# Side-chain choices in a minibinder for a sugar-phosphate isomerase

The target is an RpiB/LacA/LacB family sugar-phosphate isomerase from a Berkelbacteria bacterium.

Target sequence: MQNIYLGSDHAGFEYKQKLIQLLREHEQDLGLSQIIDLGPETLTPDDDYPEYAFRVAEQVANAPAALGILICGNGQGVCLAANKVVGSRAVSAFSPLMAASTRTDDHANILCLPARFLSWAQIQEIVTTWLKAQPNPEIRHLRRLALVKKYETNRPRL

Starting binder: GSEFAREMGEYVLAKTGDEEWGRKIEDEVKIMLAQGFTAEEIREVVDLMIELIKELQELERLRQ

Here is the predicted structure of the unmutated complex.
């Protein structure tokens, strides 16, 4: 029963559209409630990924029932930008095993994908594995995540 | 010391409704005290851990 928010820049646009269709076809199997596209609505050449990363991260950061998927060329820019939003736990993952571990160990709430480095088949496997993985309720993971959050909420403003 | 750790465990139980999390936090607070964290630092971390525990509890409810 989780809501999924998606965003991309131009490099990730086609994969985003394919993912939305895939997720809608598998809503029950993946435990999804709503699938929300936060843009771009149409392919927009040379657009800037940070705007879309911020849109997704703002919806996800403080919503326990929300997850995000962001797609750009190498997947790193959207991850970097999303992690500037307090409460985001954005990760890049390039294999199903890596993706699962980000959920179990890091309680990631945003998955960032590199459209220019993975095939559609790889994207499908990574996304479905990530969505099926569950956070592991281990005290050491919670302590470490709390320390990260303490730093991001207490750091001096410039 | 051990009285503060017990207090934190009771606080977590009260906030989460979960006795097992209360016991786990009590033990973790003892470790943090031994590592040199102050009571103030531990209260901050425990509050943030409670937020994360509530996220897990909400996820569990949504799966039912």

All structures and binding changes here are computed predictions, not laboratory measurements.

## Helices 2 and 3 around target Arg143

Problem 1. Binder Gln35, on helix 2, has no steady target contact. Does Q35E affect predicted binding?

Solution. It seems to: predicted binding improves. Glu35 forms a salt bridge with target Arg143, so adding a negative charge at nearly constant size probably explains the gain. This design becomes the running best.

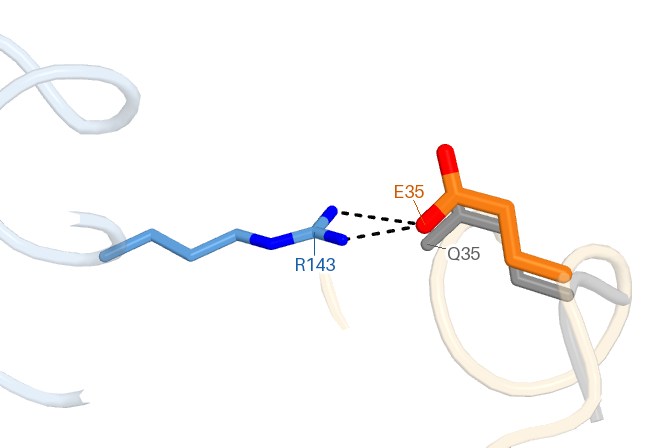
Q35E beside target Arg143, with the old side chain gray, the new one orange and target residues blue. These views use one predicted model apiece and draw its polar contacts as dashes; only those that persist from model to model count as bonds in the text.

Problem 2. On binder helix 3, Val45 grazes target Ala146, Leu147 and Lys150, while Leu59 rests on target Pro135. Is V45I+L59I a neutral change?

Solution. No, it is predicted to be beneficial, and both substitutions join the running best. Ile45 settles against target Leu147 and Ile59 against target Ala65, although binder Met32 and Leu62 lose contacts. Closer nonpolar packing may help, but neither substitution can be credited alone.

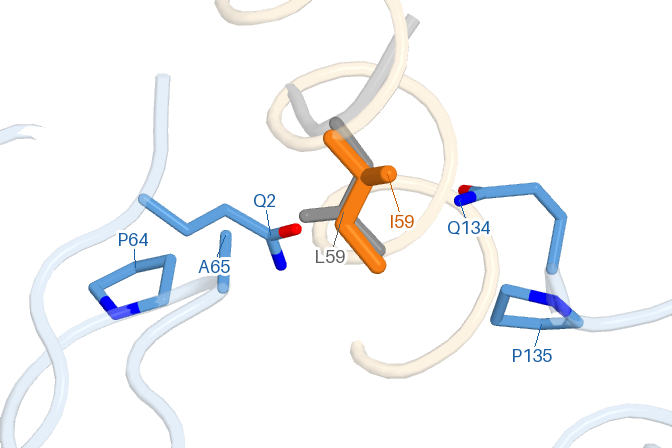
L59I with target Gln2, Pro64, Ala65, Gln134 and Pro135.

Problem 3. Binder Met32, on helix 2, only brushes target Arg143. Does M32Y leave binding unchanged?

Solution. No, predicted binding falls sharply. Tyr32 lies against that arginine, but binder Glu35 loses its salt bridge, Glu28 its packing there, and Ile45 its contact with target Leu147. The ring may disturb more useful interactions than it supplies.

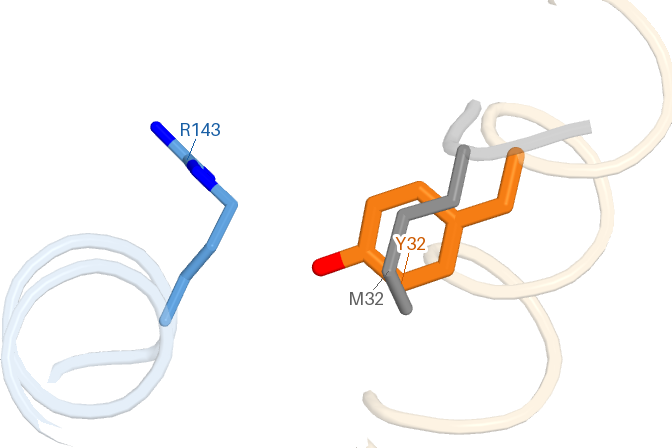
M32Y beside target Arg143.

Problem 4. Binder Met49, on helix 3, contacts target Ile139, Leu142 and Arg143. Should M49Q go into an affinity-maturation round?

Solution. No; it greatly undermines predicted binding. Gln49 hydrogen-bonds to the backbone of target Pro137, but the binder shifts and its Trp21 leaves target Ile139 and Leu142. A polar amide probably suits this greasy patch poorly.

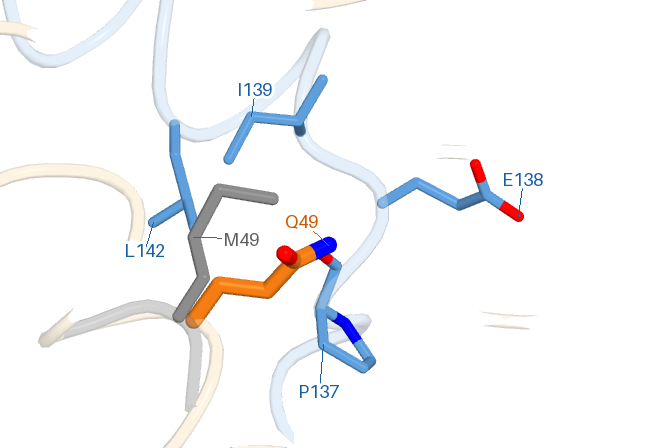
M49Q with target Pro137, Glu138, Ile139 and Leu142, the old binder laid onto the new pose.

Problem 5. Binder Glu28, on helix 2, lies against target Ile139 and Arg143 and forms a salt bridge with the latter. Does E28G affect binding?

Solution. It seems to: predicted binding weakens greatly. Gly28 keeps only a faint contact with Ile139. Losing both charge and packing is the likely cause, and glycine may also loosen the helix.

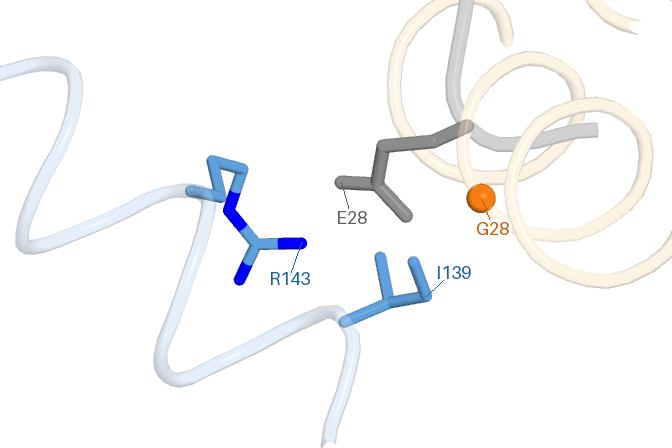
E28G with target Ile139 and Arg143.

Problem 6. Binder Val29, on helix 2, makes no lasting target contact. Is V29A neutral?

Solution. Yes, about neutral in the model. Ala29 also stays clear of the target, which probably explains the tolerance. The running best keeps valine.

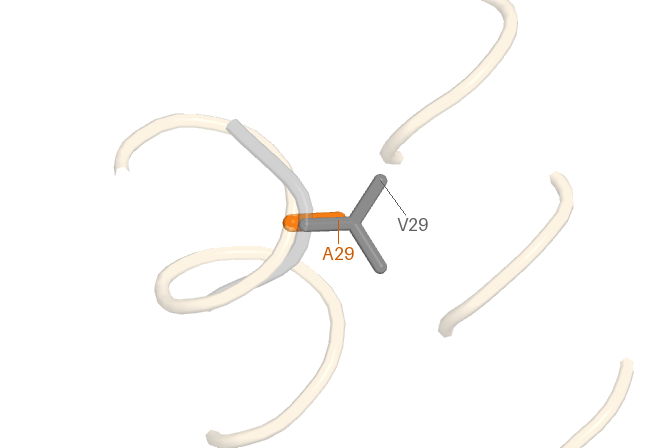
V29A, with no target residue close enough to draw.

Problem 7. Binder Glu35 forms a salt bridge with target Arg143. Does E35D leave binding unchanged?

Solution. No, predicted binding goes down. Asp35 has no steady target contact. It keeps the charge but is one methylene shorter, apparently too short to reach the arginine.

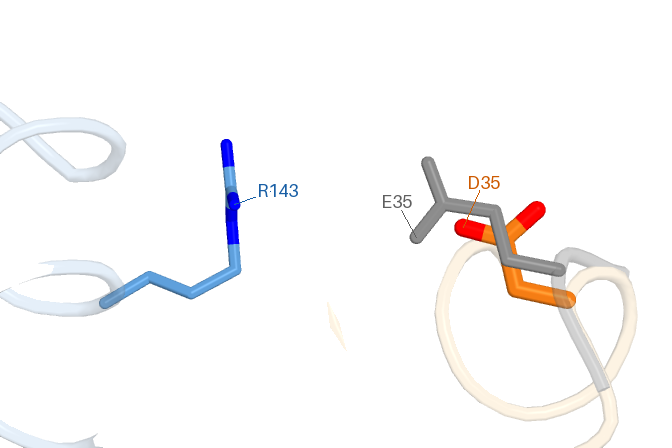
E35D beside target Arg143.

## The face toward target Pro137, Ile139 and Leu142

Problem 8. Binder Leu56, on helix 3, touches target His107, Pro135, Pro137 and Leu142. Should L56V go into affinity maturation?

Solution. It is optional; predicted binding seems unaffected. Val56 retains only the Pro137 contact, while binder Ile59 and Leu62 change partners. The contacts do not clearly explain why this costs so little. Leucine stays.

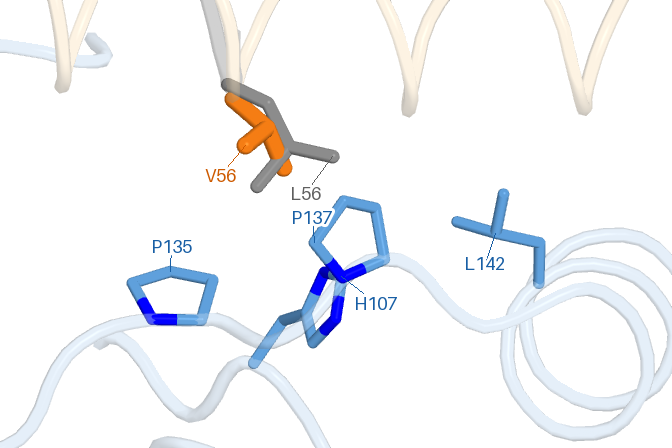
L56V with target His107, Pro135, Pro137 and Leu142.

Problem 9. Binder Trp21, on helix 2, covers target Pro137, Ile139 and Leu142, while binder Leu48, on helix 3, meets target Ala146, Lys149 and Lys150. Does W21F+L48R affect binding?

Solution. It seems to: predicted binding is far weaker. The binder shifts, Phe21 has no steady contact, Arg48 only skims target Leu142, and binder Glu28 loses its salt bridge. The smaller ring may cover too little, or the lysines may repel arginine; this step cannot separate the two.

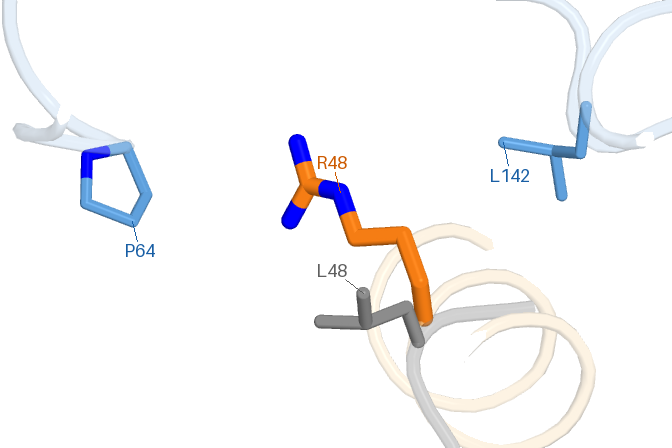
L48R with target Pro64 and Leu142, the old binder laid onto the new pose.

Problem 10. Binder Ile25, on helix 2, leans on target Ile139. Is I25V neutral?

Solution. Yes, it is predicted to be about neutral. Val25 makes lighter contact, perhaps tolerated because other binder residues also cover Ile139. Isoleucine stays.

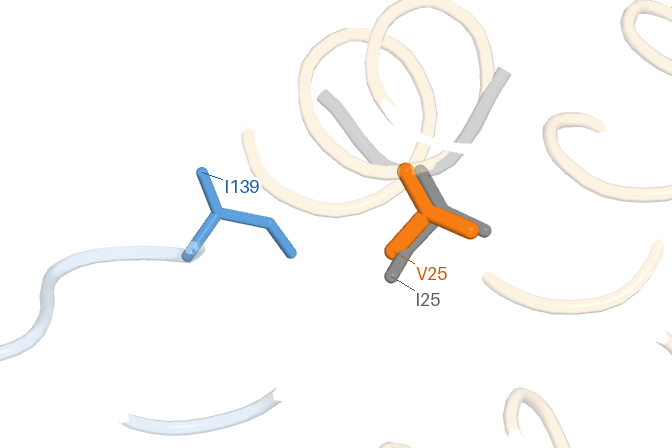
I25V beside target Ile139.

## In and around the Leu142 to Lys150 stretch of the target

Problem 11. Binder Glu44, on helix 3, lies along target Lys150 and hydrogen-bonds to target Asn154. Does E44D leave binding unchanged?

Solution. Yes, predicted binding is essentially unchanged. Asp44 gives up the hydrogen bond but forms a salt bridge with Lys150, possibly an even trade. Glutamate stays.

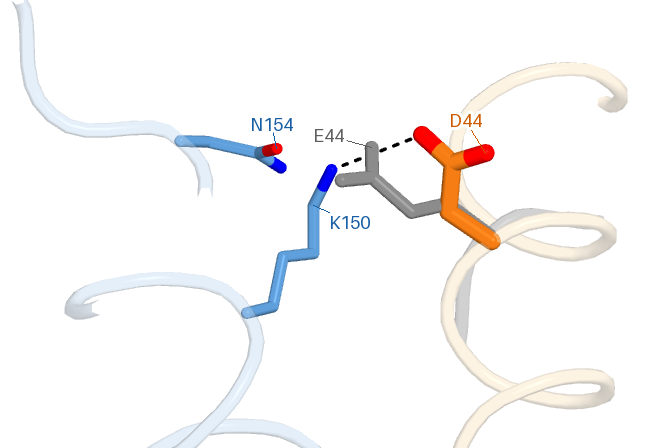
E44D with target Lys150 and Asn154.

Problem 12. Binder Met32 sits in light contact with target Arg143. Should M32Q go into affinity maturation?

Solution. No; it seems to undermine predicted binding. Gln32 touches the arginine just as lightly, but binder Glu35 loses its salt bridge, even as Glu44 gains one with target Lys150. Tyrosine broke the same bridge, suggesting that methionine helps preserve the arrangement around Arg143.

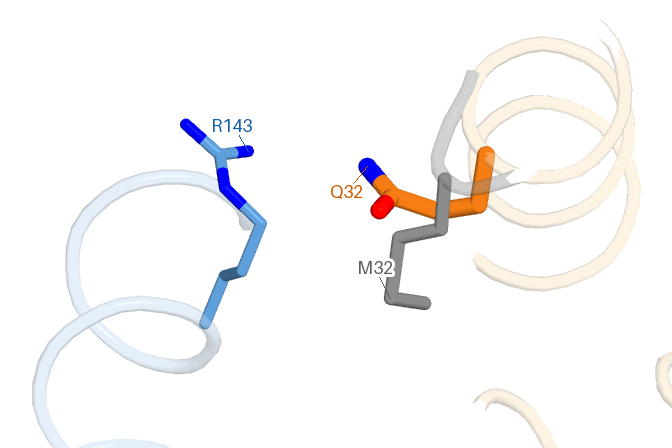
M32Q beside target Arg143.

Problem 13. Binder Ile53, on helix 3, presses against target Leu142. Does I53N affect binding?

Solution. It seems to: predicted binding weakens greatly. Asn53 still reaches Leu142, but binder Leu52 and Leu56 lose it, and Trp21 loses target Pro137. Isoleucine probably supports this whole nonpolar cluster.

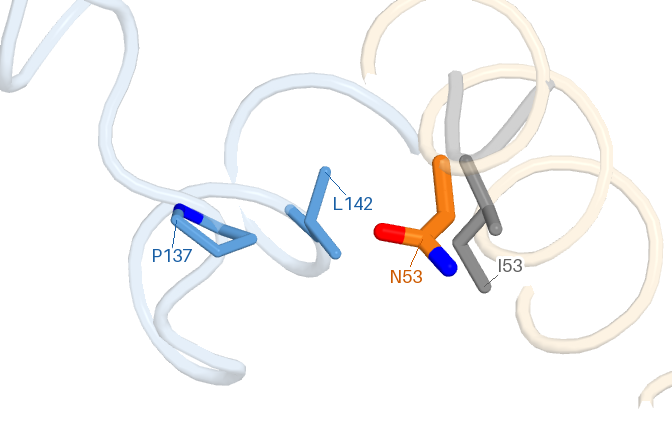
I53N with target Pro137 and Leu142.

Problem 14. Binder Phe4, on helix 1, has no steady target contact. Is F4L neutral?

Solution. Yes, roughly neutral by prediction. Leu4 makes no steady contact either, and a nonpolar swap away from the interface plausibly matters little. Phenylalanine stays.

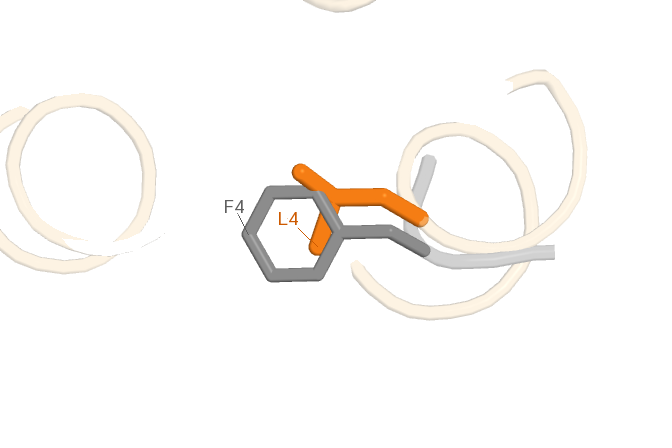
F4L, with no target residue near enough to draw.

Problem 15. Binder Glu44 contacts target Lys150 and hydrogen-bonds to target Asn154. Does E44S leave binding unchanged?

Solution. Yes, predicted binding holds about level. Ser44 merely grazes the lysine. Together with the aspartate result, this suggests that neither the charge nor the hydrogen bond is essential here. The running best keeps glutamate.

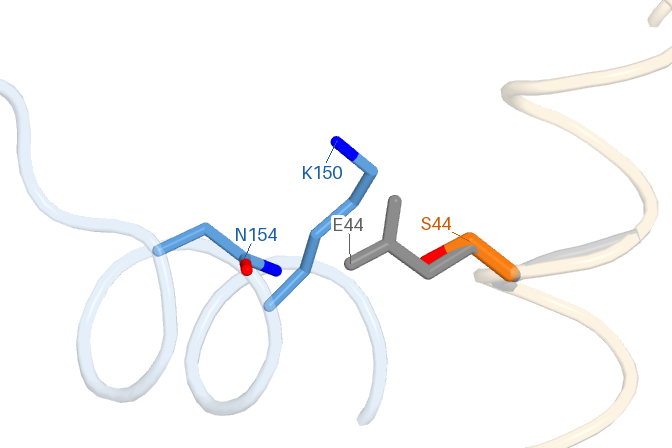
E44S with target Lys150 and Asn154.

Problem 16. Binder Glu35 pairs with target Arg143, and binder Phe37, in a loop, brushes target Arg143 and Leu147. Should E35L+F37H go into affinity maturation?

Solution. No; the pair lowers predicted binding. Neither new residue holds a steady target contact. Losing the salt bridge is a plausible cause, as with E35D, but His37 may contribute too.

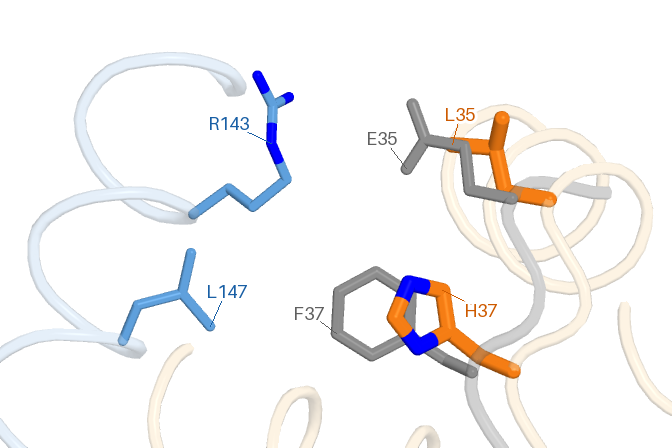
E35L+F37H with target Arg143 and Leu147.

Problem 17. Binder Ile53 rests against target Leu142. Does I53A affect binding?

Solution. It seems to: predicted binding is much weaker. Ala53 scarcely reaches Leu142, and binder Trp21, Leu52 and Leu56 lose the same contacts as with asparagine. Since both a polar and a small nonpolar replacement fare badly, this position likely needs hydrophobic bulk.

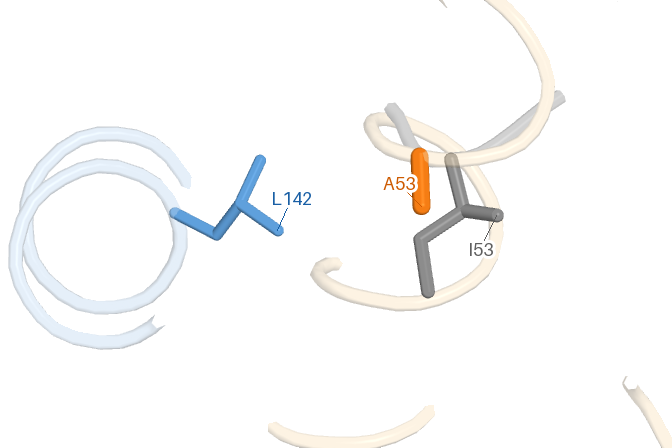
I53A beside target Leu142.

Problem 18. Binder Leu48 sits against target Ala146, Lys149 and Lys150. Is L48H neutral?

Solution. No, it is predicted to be beneficial, and it joins the running best. His48 keeps the same partners, while binder Glu41 gains contact with Lys150 and Leu52 loses Ala146. A polar, usually uncharged ring may suit the lysine-lined surface, though the contacts do not settle the reason.

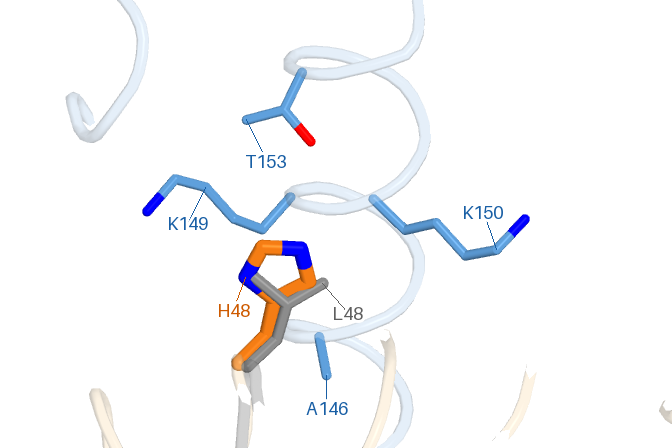
L48H with target Ala146, Lys149, Lys150 and Thr153.

## What the target wants from a binder

The best design overall carries Q35E+V45I+L48H+L59I. It is predicted to bind far better than the starting binder, with a confidently modelled interface.

Final binder: GSEFAREMGEYVLAKTGDEEWGRKIEDEVKIMLAEGFTAEEIREIVDHMIELIKELQEIERLRQ

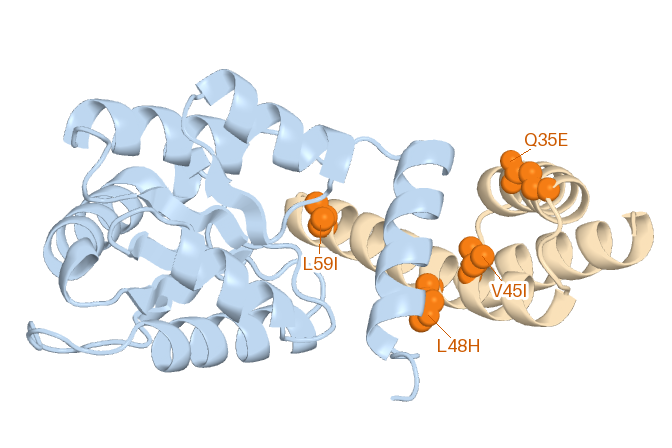
The final complex, with the target pale blue, the binder pale orange and side chains that differ from the start as orange spheres.

The predictions favor large nonpolar side chains over target Pro137, Ile139 and Leu142. Binder Met49 and Ile53 have the clearest support, while Trp21 covers the same patch but is changed only as part of a pair. Around target Arg143, they favor glutamates at binder positions 28 and 35, with methionine at 32.

Further along, histidine at binder position 48 is preferred to leucine beside target Lys149 and Lys150. Isoleucines at 45 and 59, facing target Leu147 and Ala65, are favored as a pair. Binder positions 4, 25, 29, 44 and 56 tolerate the smaller residues tried.

The predictions argue against polar residues at binder positions 49 and 53, alanine at 53, glycine at 28, aspartate at 35, and tyrosine or glutamine at 32. They also disfavor the combinations W21F+L48R and E35L+F37H.